# Mutating an antibody Fv against ClpS, one residue at a time

The target is the ATP-dependent Clp protease adapter protein ClpS from an Acidobacteriota bacterium.

Target sequence: MVVLLNDDYTTMDFVIRVLETVFQKSPVEAYRVMMHVHVNGRGIAGVYPFEIAETKVDTVATMARDEGFPLKATIEES

Starting Fv, with the heavy chain (HC) and light chain (LC) each numbered sequentially: VH: EVQLQQSGAELVKPGASVKLSCTASGFTLKRFIIHWVKQRPEQGLEWIGRINPIFGRTKYDPKFQGKATITADTSSNSAYLQLSSLTSEDTAVYYCSRSDKFYPFDYWGQGTLVTVSA VL: DIQMTQSPSSLSASLGGKVTITCKASQDIYFLLAWYQHKPGKGPRLLIHYAFSLQPGIPSRFSGSGSGRDYSFSISNLEPEDIATYYCLQTWTGPTFGGGTKLEIK

A model of the two together, with the target as the first chain:
């Protein structure tokens, strides 16, 4: 399970971009997950085999660093 | 109460540089992304670039690489746009704007007219 | 670089009427589209973000819709204060503004 963590600095537009490009969410689902992360402090971005989950977490970190955002993703057992 | 107050109009000669300021009141600049936008006479809006003041990270539209330099000073709650090697193509109104977490470009300054005249 | 084609470039309408403005992106922008009102001597005003979500305090006679590359903005029950230039903005990459639509009330 890959989980996104809320922060006060990462924009909604960037979170939606991550959810659509890295986690292949539809626009409606990306908005819903983004709002869930905002309201609850964290939200599930998707469920994957461990090696795929690691790659997606790394991709989120690279994208966030390149745009200057502190967005983080973690892996949790489902 | 949220305001972005921009510096006054500039009349400058070709080849010179100019530095425009944008001062925030009613909010803390470092919590927001600050953008700069150009509007030439009778033309639309062009995004120049942005700064994330916490990290000092900038991003520019390729058209403005080398032309524009965006900086911020969190102690004065201000952002700045420097334009170099001015030509008549740089005659425009320049706006600063912020992005909220949810609302892109939600508050704008009043604009600063820069006139480049020989 | 995403090109935004905004139509029409100018538009005349009667008080109380309805107008629709469109923006077409050169690629999918996934609802990351905002609409702004710009009056001379002022900075633009955010009306709608995420294609259809009204900014707090904006009247419900303003609306937005669309998906993929094709987005629309409408004003119903036109009032004299609606005389302005309107712009779309995509925020997927860039960002990029549309060319603008000048609205006149006849």
């Amino acid at each position: 399970m890959v989980v996104l963590l809320n922060d006060d600095y990462t924009t909604m537009d960037f979170v939606i971009r991550v959810l659509e490009t890295v986690f292949q969410k539809s626009p409606v689902e990306a908005y819903r997950v983004m709002m869930h992360v905002h309201v609850n402090g964290r939200g599930i971005a998707g469920v994957y085999p461990f090696e795929i989950a690691e790659t997606k977490v790394d991709t989120v970190a690279t994208m966030a660093r390149d745009e200057g955002f502190p967005l983080k993703a973690t892996i949790e057992e489902s | 109460e949220v305001q972005l107050q921009q510096s006054g109009a500039e009349l400058v000669k070709p080849g010179a540089s100019v530095k425009l300021s944008c001062t925030a009141s009613g909010f803390t600049l470092k919590r927001f992304i600050i953008h700069w936008v150009k509007q030439r006479p009778e033309q639309g809006l062009e995004w120049i670039g942005r700064i994330n003041p916490i990290f000092g990270r900038t991003k520019y539209d390729p058209k403005f690489q080398g032309k524009a330099t965006i900086t911020a000073d969190t102690s004065s709650n201000s952002a700045y746009l420097q334009l170099s090697s001015l030509t008549s193509e740089d005659t425009a109104v320049y706006y600063c704007s912020r992005s909220d977490k949810f609302y892109p470009f939600d508050y704008w300054g009043q604009g600063t007219l820069v006139t480049v005249s020989a | 670089d995403i090109q935004m084609t905004q139509s029409p470039s100018s538009l005349s309408a009667s008080l109380g009427g309805k107008v629709t403005i469109t923006c077409k992106a050169s690629q999918d922008i996934y609802f990351l589209l905002a609409w702004y009102q710009h009056k001379p001597g002022k900075g633009p005003r955010l009306l709608i973000h995420y294609a259809f979500s009204l900014q707090p305090g904006i009247p419900s006679r303003f609306s937005g819709s669309g998906s993929g590359r094709d987005y629309s903005f409408s004003i119903s029950n036109l009032e004299p204060e609606d005389i302005a230039t309107y712009y779309c903005l995509q925020t997927w990459t860039g960002p990029t503004f549309g060319g603008g639509t000048k609205l006149e009330i006849k």

Every structure and binding effect described here is a computer prediction, not a laboratory measurement.

## Trial 1: HC F102L

I'd call HC F102L neutral for predicted binding. In CDR-H3, F102 rests against M12, M34, M35 and H38, a largely hydrophobic patch on the target's helices. The smaller leucine keeps only H38. The contacts don't explain why losing three methionines costs so little. The starting design remains the incumbent.

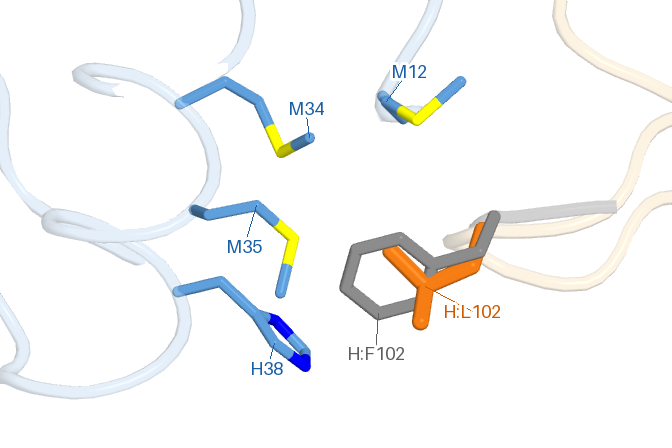
HC F102L beside target M12, M34, M35 and H38, with the old side chain in gray, the new one in orange and target residues in blue. Only one of the repeated predictions is pictured each time, with dashes for its possible hydrogen bonds; a bond that most other predictions lack is treated as absent in the text.

## Trial 2: LC L33P

With LC L33P, predicted affinity falls below the incumbent's. L33, in CDR-L1, has no consistent contact with the target, yet the proline variant cannot be placed confidently on ClpS. Proline lacks a backbone NH and restricts the chain's geometry, so it may distort the loop that presents neighboring LC L32. Leucine stays.

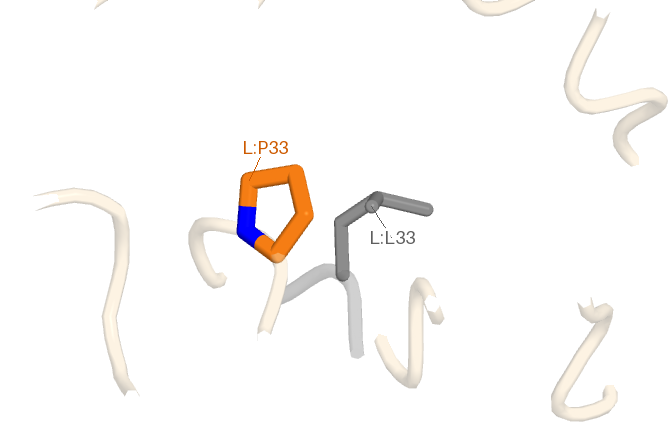
LC L33P, with no target residue close enough to be drawn.

## Trial 3: HC R57Q

Between the incumbent and HC R57Q, neither is predicted to bind better. R57, in CDR-H2, hydrogen bonds to the backbone of target R65 and D66 and lies against G68. Glutamine bonds to the backbone of R65 and G68 instead, and still lies against G68. Elsewhere, LC T93 picks up target R17 while LC Y50 loses target M12. A neutral hydrogen-bonding side chain seems to serve as well as a charged one. R57 is kept.

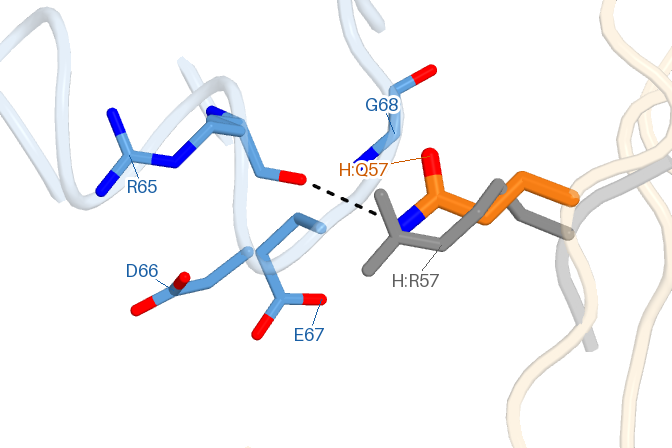
HC R57Q near target R65, D66, E67 and G68.

## Trial 4: LC L32F

I'd call LC L32F a heavy loser for predicted binding. L32, in CDR-L1, fits against D13 and I16 on a target helix. With phenylalanine there, no reliable model of the complex emerges. The site probably needs a close match in size, and a rigid ring may be more than it can hold. The mutation is dropped.

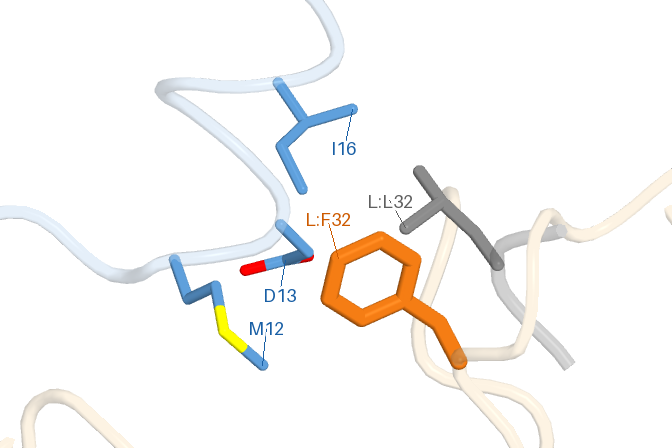
LC L32F next to target M12, D13 and I16.

## Trial 5: LC F31Y

LC F31Y retains the incumbent's predicted affinity. Both rings sit against target P27, a common pairing of aromatic and proline, and the added hydroxyl finds no hydrogen-bond partner on the target. New contacts appear elsewhere (HC R57 with target R65, HC K101 with target H38, LC T93 with target R17) without a net benefit. The incumbent is unchanged.

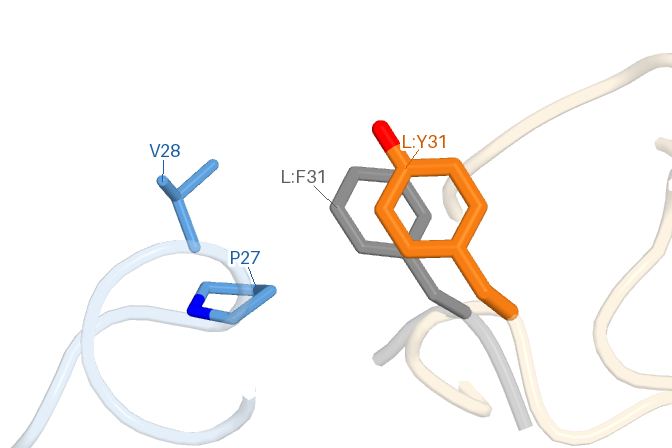
LC F31Y alongside target P27 and V28.

## Trial 6: LC Y30D

Of the incumbent and the LC Y30D variant, the better predicted binder is the variant. Y30, in CDR-L1, leans on target E20. Aspartate touches both E20 and P27, while HC K101 gains packing against target H38 and LC Y50 loses target I16.

Putting one negative charge beside another would normally be a penalty, so the contacts explain this only partly. Perhaps the shorter side chain lets the loop settle toward P27. LC Y30D becomes the incumbent.

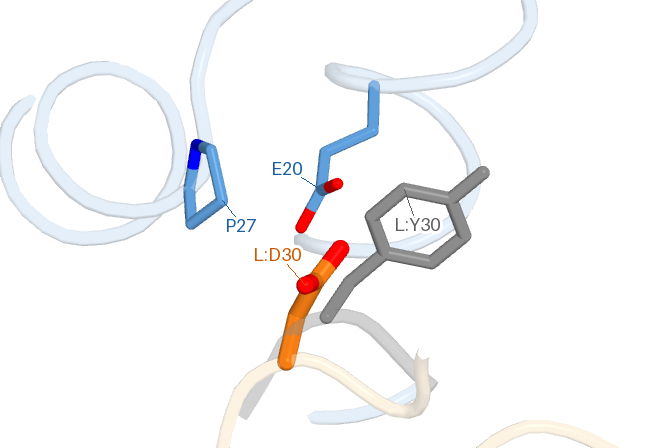
LC Y30D beside target E20 and P27.

## Trial 7: HC K101H

I'd call HC K101H a big loser in the predictions. K101, in CDR-H3, hydrogen bonds to target N6, H38 and the backbone of D7, and lies along T11 and H38. Its own backbone also bonds to that of target M12. The histidine variant has no dependable binding pose. Shorter, stiffer and mostly uncharged, histidine probably cannot reach the partners of lysine's amino group. Lysine stays.

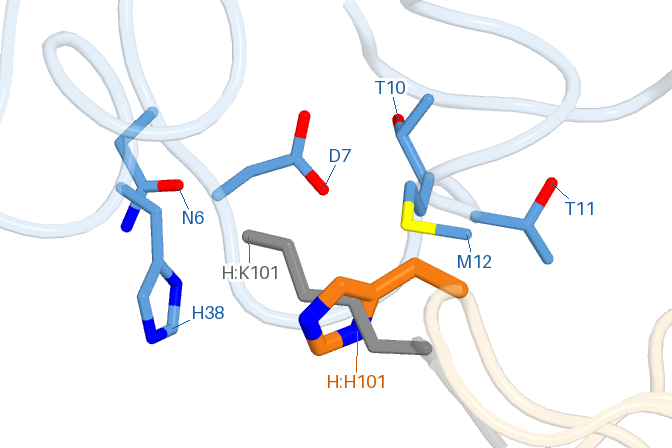
HC K101H laid onto the earlier design's pose, with target N6, D7, T10, T11, M12 and H38.

## Trial 8: LC T93Y

Predicted affinity holds level with LC T93Y. In the incumbent, T93 of CDR-L3 makes no lasting contact with the target. Tyrosine is long enough to lie against target R17. Aromatic rings often pair well with arginine, but this extra contact brings no clear gain, and the mutation is not carried forward.

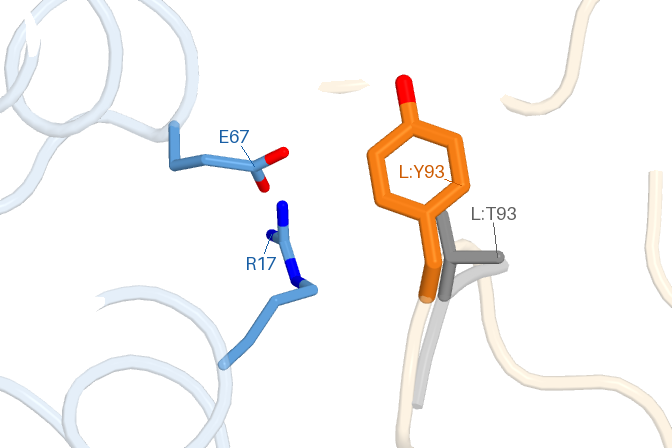
LC T93Y with target R17 and E67.

## Trial 9: LC T93G

Set against LC T93G, the incumbent is the better predicted binder. Glycine only grazes target R17, and threonine had no stable contact to lose, so the interface doesn't account for the drop. One possibility is that glycine makes CDR-L3 too flexible, whereas threonine and tyrosine both help hold its shape. T93 remains.

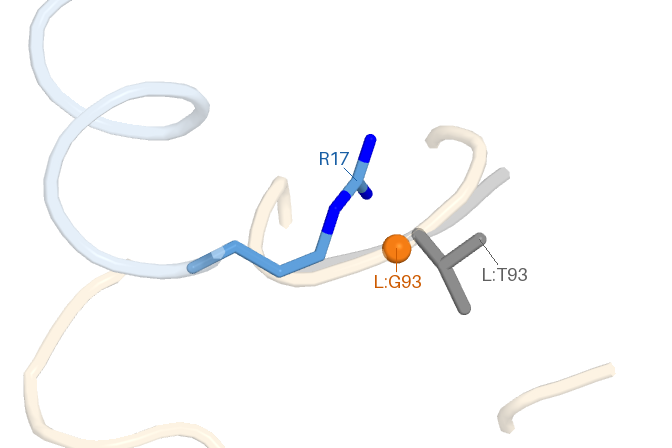
LC T93G near target R17.

## Trial 10: LC L32G

I'd call LC L32G a loser for predicted binding, by a wide margin. Glycine removes the side chain that meets target D13 and I16, and the bound arrangement becomes uncertain. Taken with phenylalanine, this suggests a space that must be filled but not overfilled. The incumbent keeps its leucine.

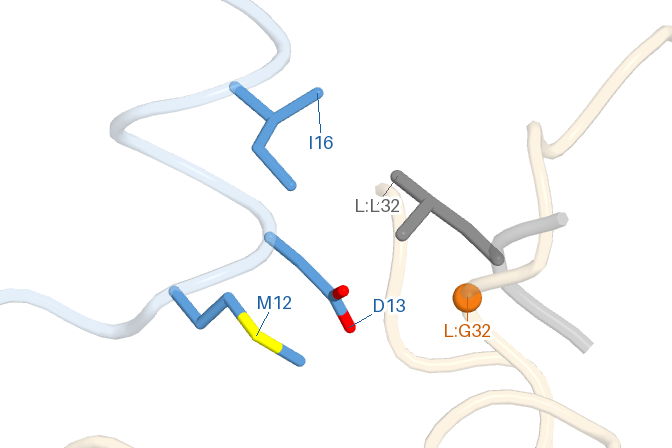
LC L32G next to target M12, D13 and I16.

## Trial 11: HC K101I

With HC K101I, predicted affinity drops far below the incumbent's. Isoleucine's side chain cannot replace lysine's hydrogen bonds to target N6, D7 and H38, and no convincing complex is modelled. Neither a polar ring nor a branched hydrocarbon substitutes here, which points to a need for both lysine's reach and its charged tip. K101 is retained.

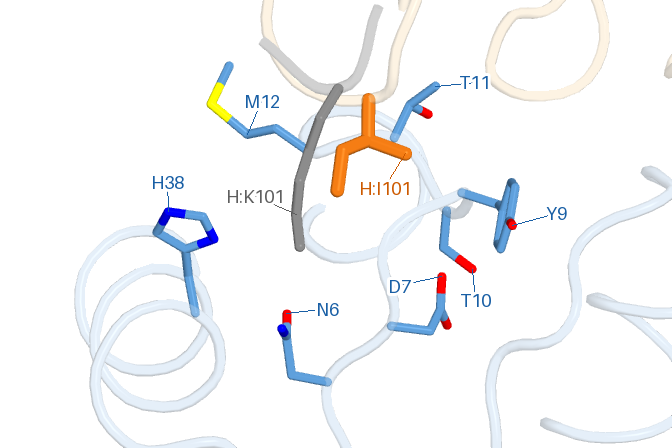
HC K101I laid onto the earlier design's pose, with target N6, D7, Y9, T10, T11, M12 and H38.

## Trial 12: HC R50M

Of the incumbent and HC R50M, the incumbent is by far the better predicted binder. R50, in CDR-H2, forms a salt bridge with E67 at the end of a target helix. Methionine is also long and flexible but has no charge, and the variant gives no trustworthy pose. The charge pair is likely an anchor for this side of the interface, so arginine stays.

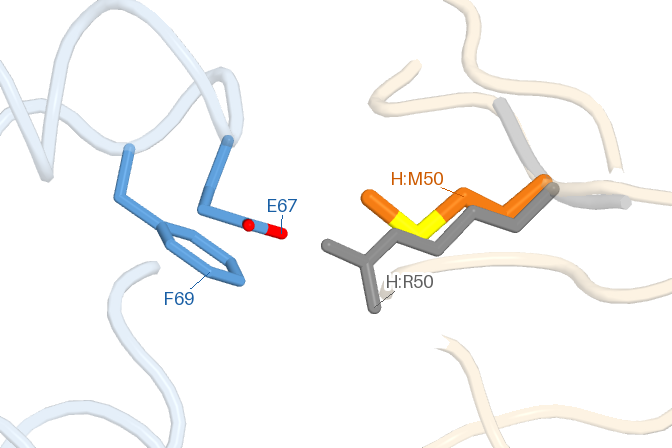
HC R50M near target E67 and F69.

## Trial 13: HC I54V

I'd call HC I54V a draw for predicted binding. I54, in CDR-H2, sits against Y9 in a target loop, and valine does the same with one carbon fewer. Either branched hydrophobic side chain appears sufficient to meet the ring. The incumbent carries on with isoleucine.

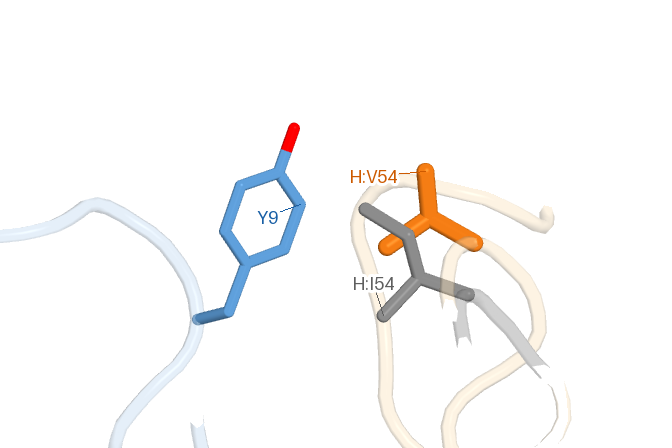
HC I54V against target Y9.

## Trial 14: LC D30L

Predicted affinity declines with LC D30L. Leucine removes the like-charge pairing with target E20 and still touches that residue, but it loses P27. LC Y50 regains target I16 and a hydrogen bond to the P27 backbone, which does not make up the difference.

Of the three residues seen at LC position 30, only aspartate packs against P27, so that fit may matter more than the repulsion. D30 stays.

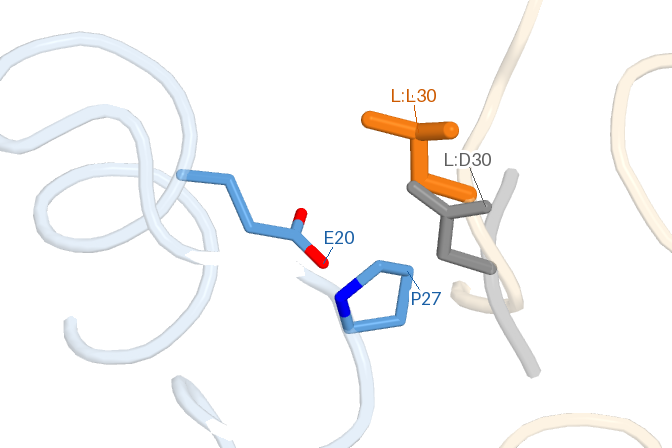
LC D30L beside target E20 and P27.

## Trial 15: LC F31W

Between the incumbent and LC F31W, the predictions prefer the variant. By this stage F31 only brushes target P27. Tryptophan's larger double ring covers both P27 and V28 at the start of a target helix. Tyrosine did not extend to V28, so the broader hydrophobic contact is a plausible source of the gain. LC F31W joins LC Y30D in the new incumbent.

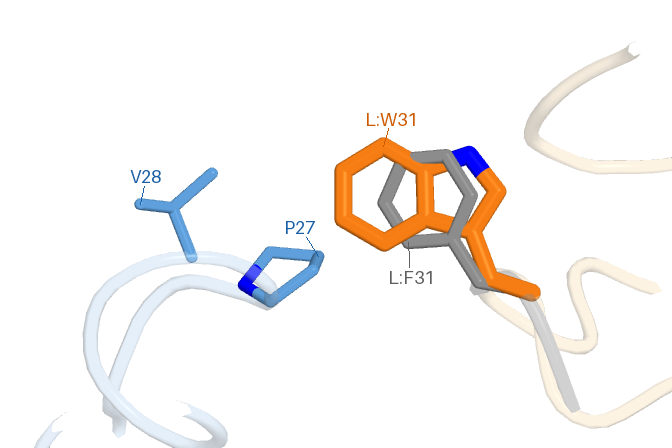
LC F31W alongside target P27 and V28.

## Trial 16: HC N52L

I'd call HC N52L a winner for predicted binding. In the starting design, N52 of CDR-H2 hydrogen bonds to the backbone of target G68, but in the incumbent it merely skims Y9, G68 and F69. Leucine packs against the F69 ring. Replacing an underused polar group with a hydrophobic one probably suits this aromatic stretch of target loop. The mutation is carried forward.

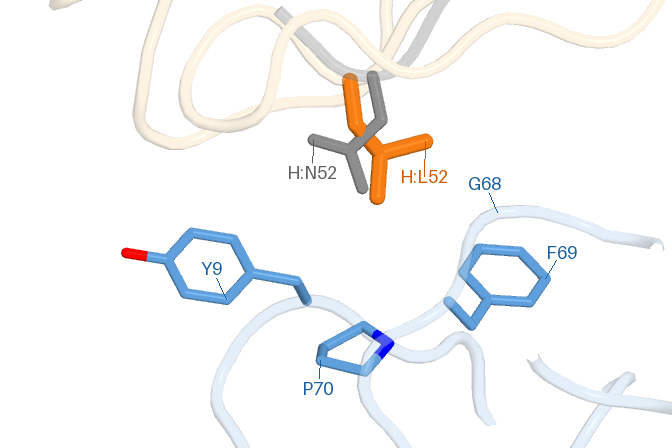
HC N52L among target Y9, G68, F69 and P70.

## Trial 17: LC T93Y

Tried on the updated incumbent, LC T93Y leaves predicted affinity about where it was. Threonine now lightly touches target R17, and tyrosine makes fuller contact with it. As in trial 8, that contact seems to add little, perhaps because LC W92 already covers R17. Threonine is kept.

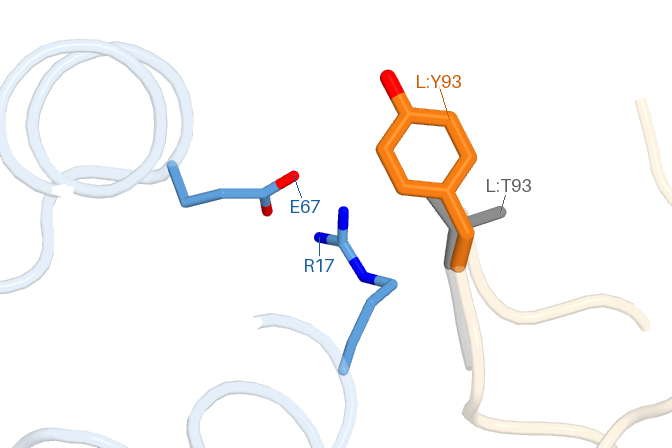
LC T93Y on the updated incumbent, with target R17 and E67.

## Trial 18: LC L32I

Of the incumbent and LC L32I, neither comes out ahead in predicted binding. Isoleucine preserves the contacts with target D13 and I16, although LC T91 loses its packing on target D13 and LC W92 loses target T21. Unlike phenylalanine or glycine, isoleucine matches leucine's volume, supporting the idea that size governs this position. The incumbent stands.

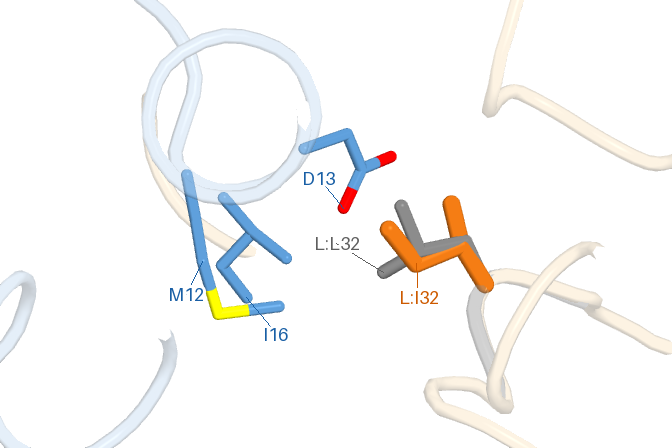
LC L32I next to target M12, D13 and I16.

## What ClpS wants from a binder

The best design overall combines LC Y30D, LC F31W and HC N52L. It is predicted to bind far better than the starting Fv, with a confidently modelled interface.

Final sequence: VH: EVQLQQSGAELVKPGASVKLSCTASGFTLKRFIIHWVKQRPEQGLEWIGRILPIFGRTKYDPKFQGKATITADTSSNSAYLQLSSLTSEDTAVYYCSRSDKFYPFDYWGQGTLVTVSA VL: DIQMTQSPSSLSASLGGKVTITCKASQDIDWLLAWYQHKPGKGPRLLIHYAFSLQPGIPSRFSGSGSGRDYSFSISNLEPEDIATYYCLQTWTGPTFGGGTKLEIK

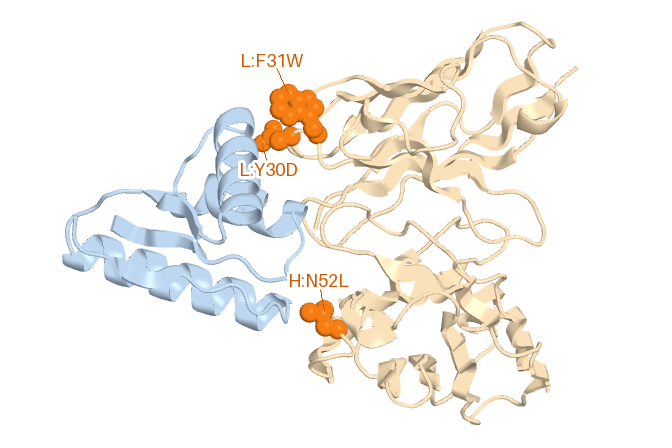
The whole final complex, with the target in pale blue, the binder in pale orange and the side chains that differ from the start as orange spheres.

The predictions favor keeping three anchors. HC K101 offers a long, positively charged side chain to target N6 and the D7 backbone. HC R50 supplies a salt bridge to target E67. LC position 32 needs a medium-sized aliphatic residue, leucine or isoleucine, against target D13 and I16.

Around those anchors, they favor tryptophan at LC 31 to cover target P27 and V28, and leucine at HC 52 to meet target F69. At LC 30 they prefer aspartate to tyrosine or leucine, despite the nearby target E20.

Other positions have more latitude: leucine at HC 102, valine at HC 54, glutamine at HC 57 and tyrosine at LC 93 each leave predicted binding about level. The final model also pairs HC K59 with target E67, HC I33 with F69, and HC F55 with Y9 and P70. On the other chain, LC Y50 meets target M12 and Y31, LC T91 bonds to D13, and LC W92 spans R17, E20 and T21. None of these was mutated, so their importance is untested.

The predictions argue against giving up the positive side chains at HC 50 or HC 101, and against making LC 32 much larger or smaller. They also disfavor proline at LC 33 and glycine at LC 93, where residues with little direct contact may still hold the binding loops in shape.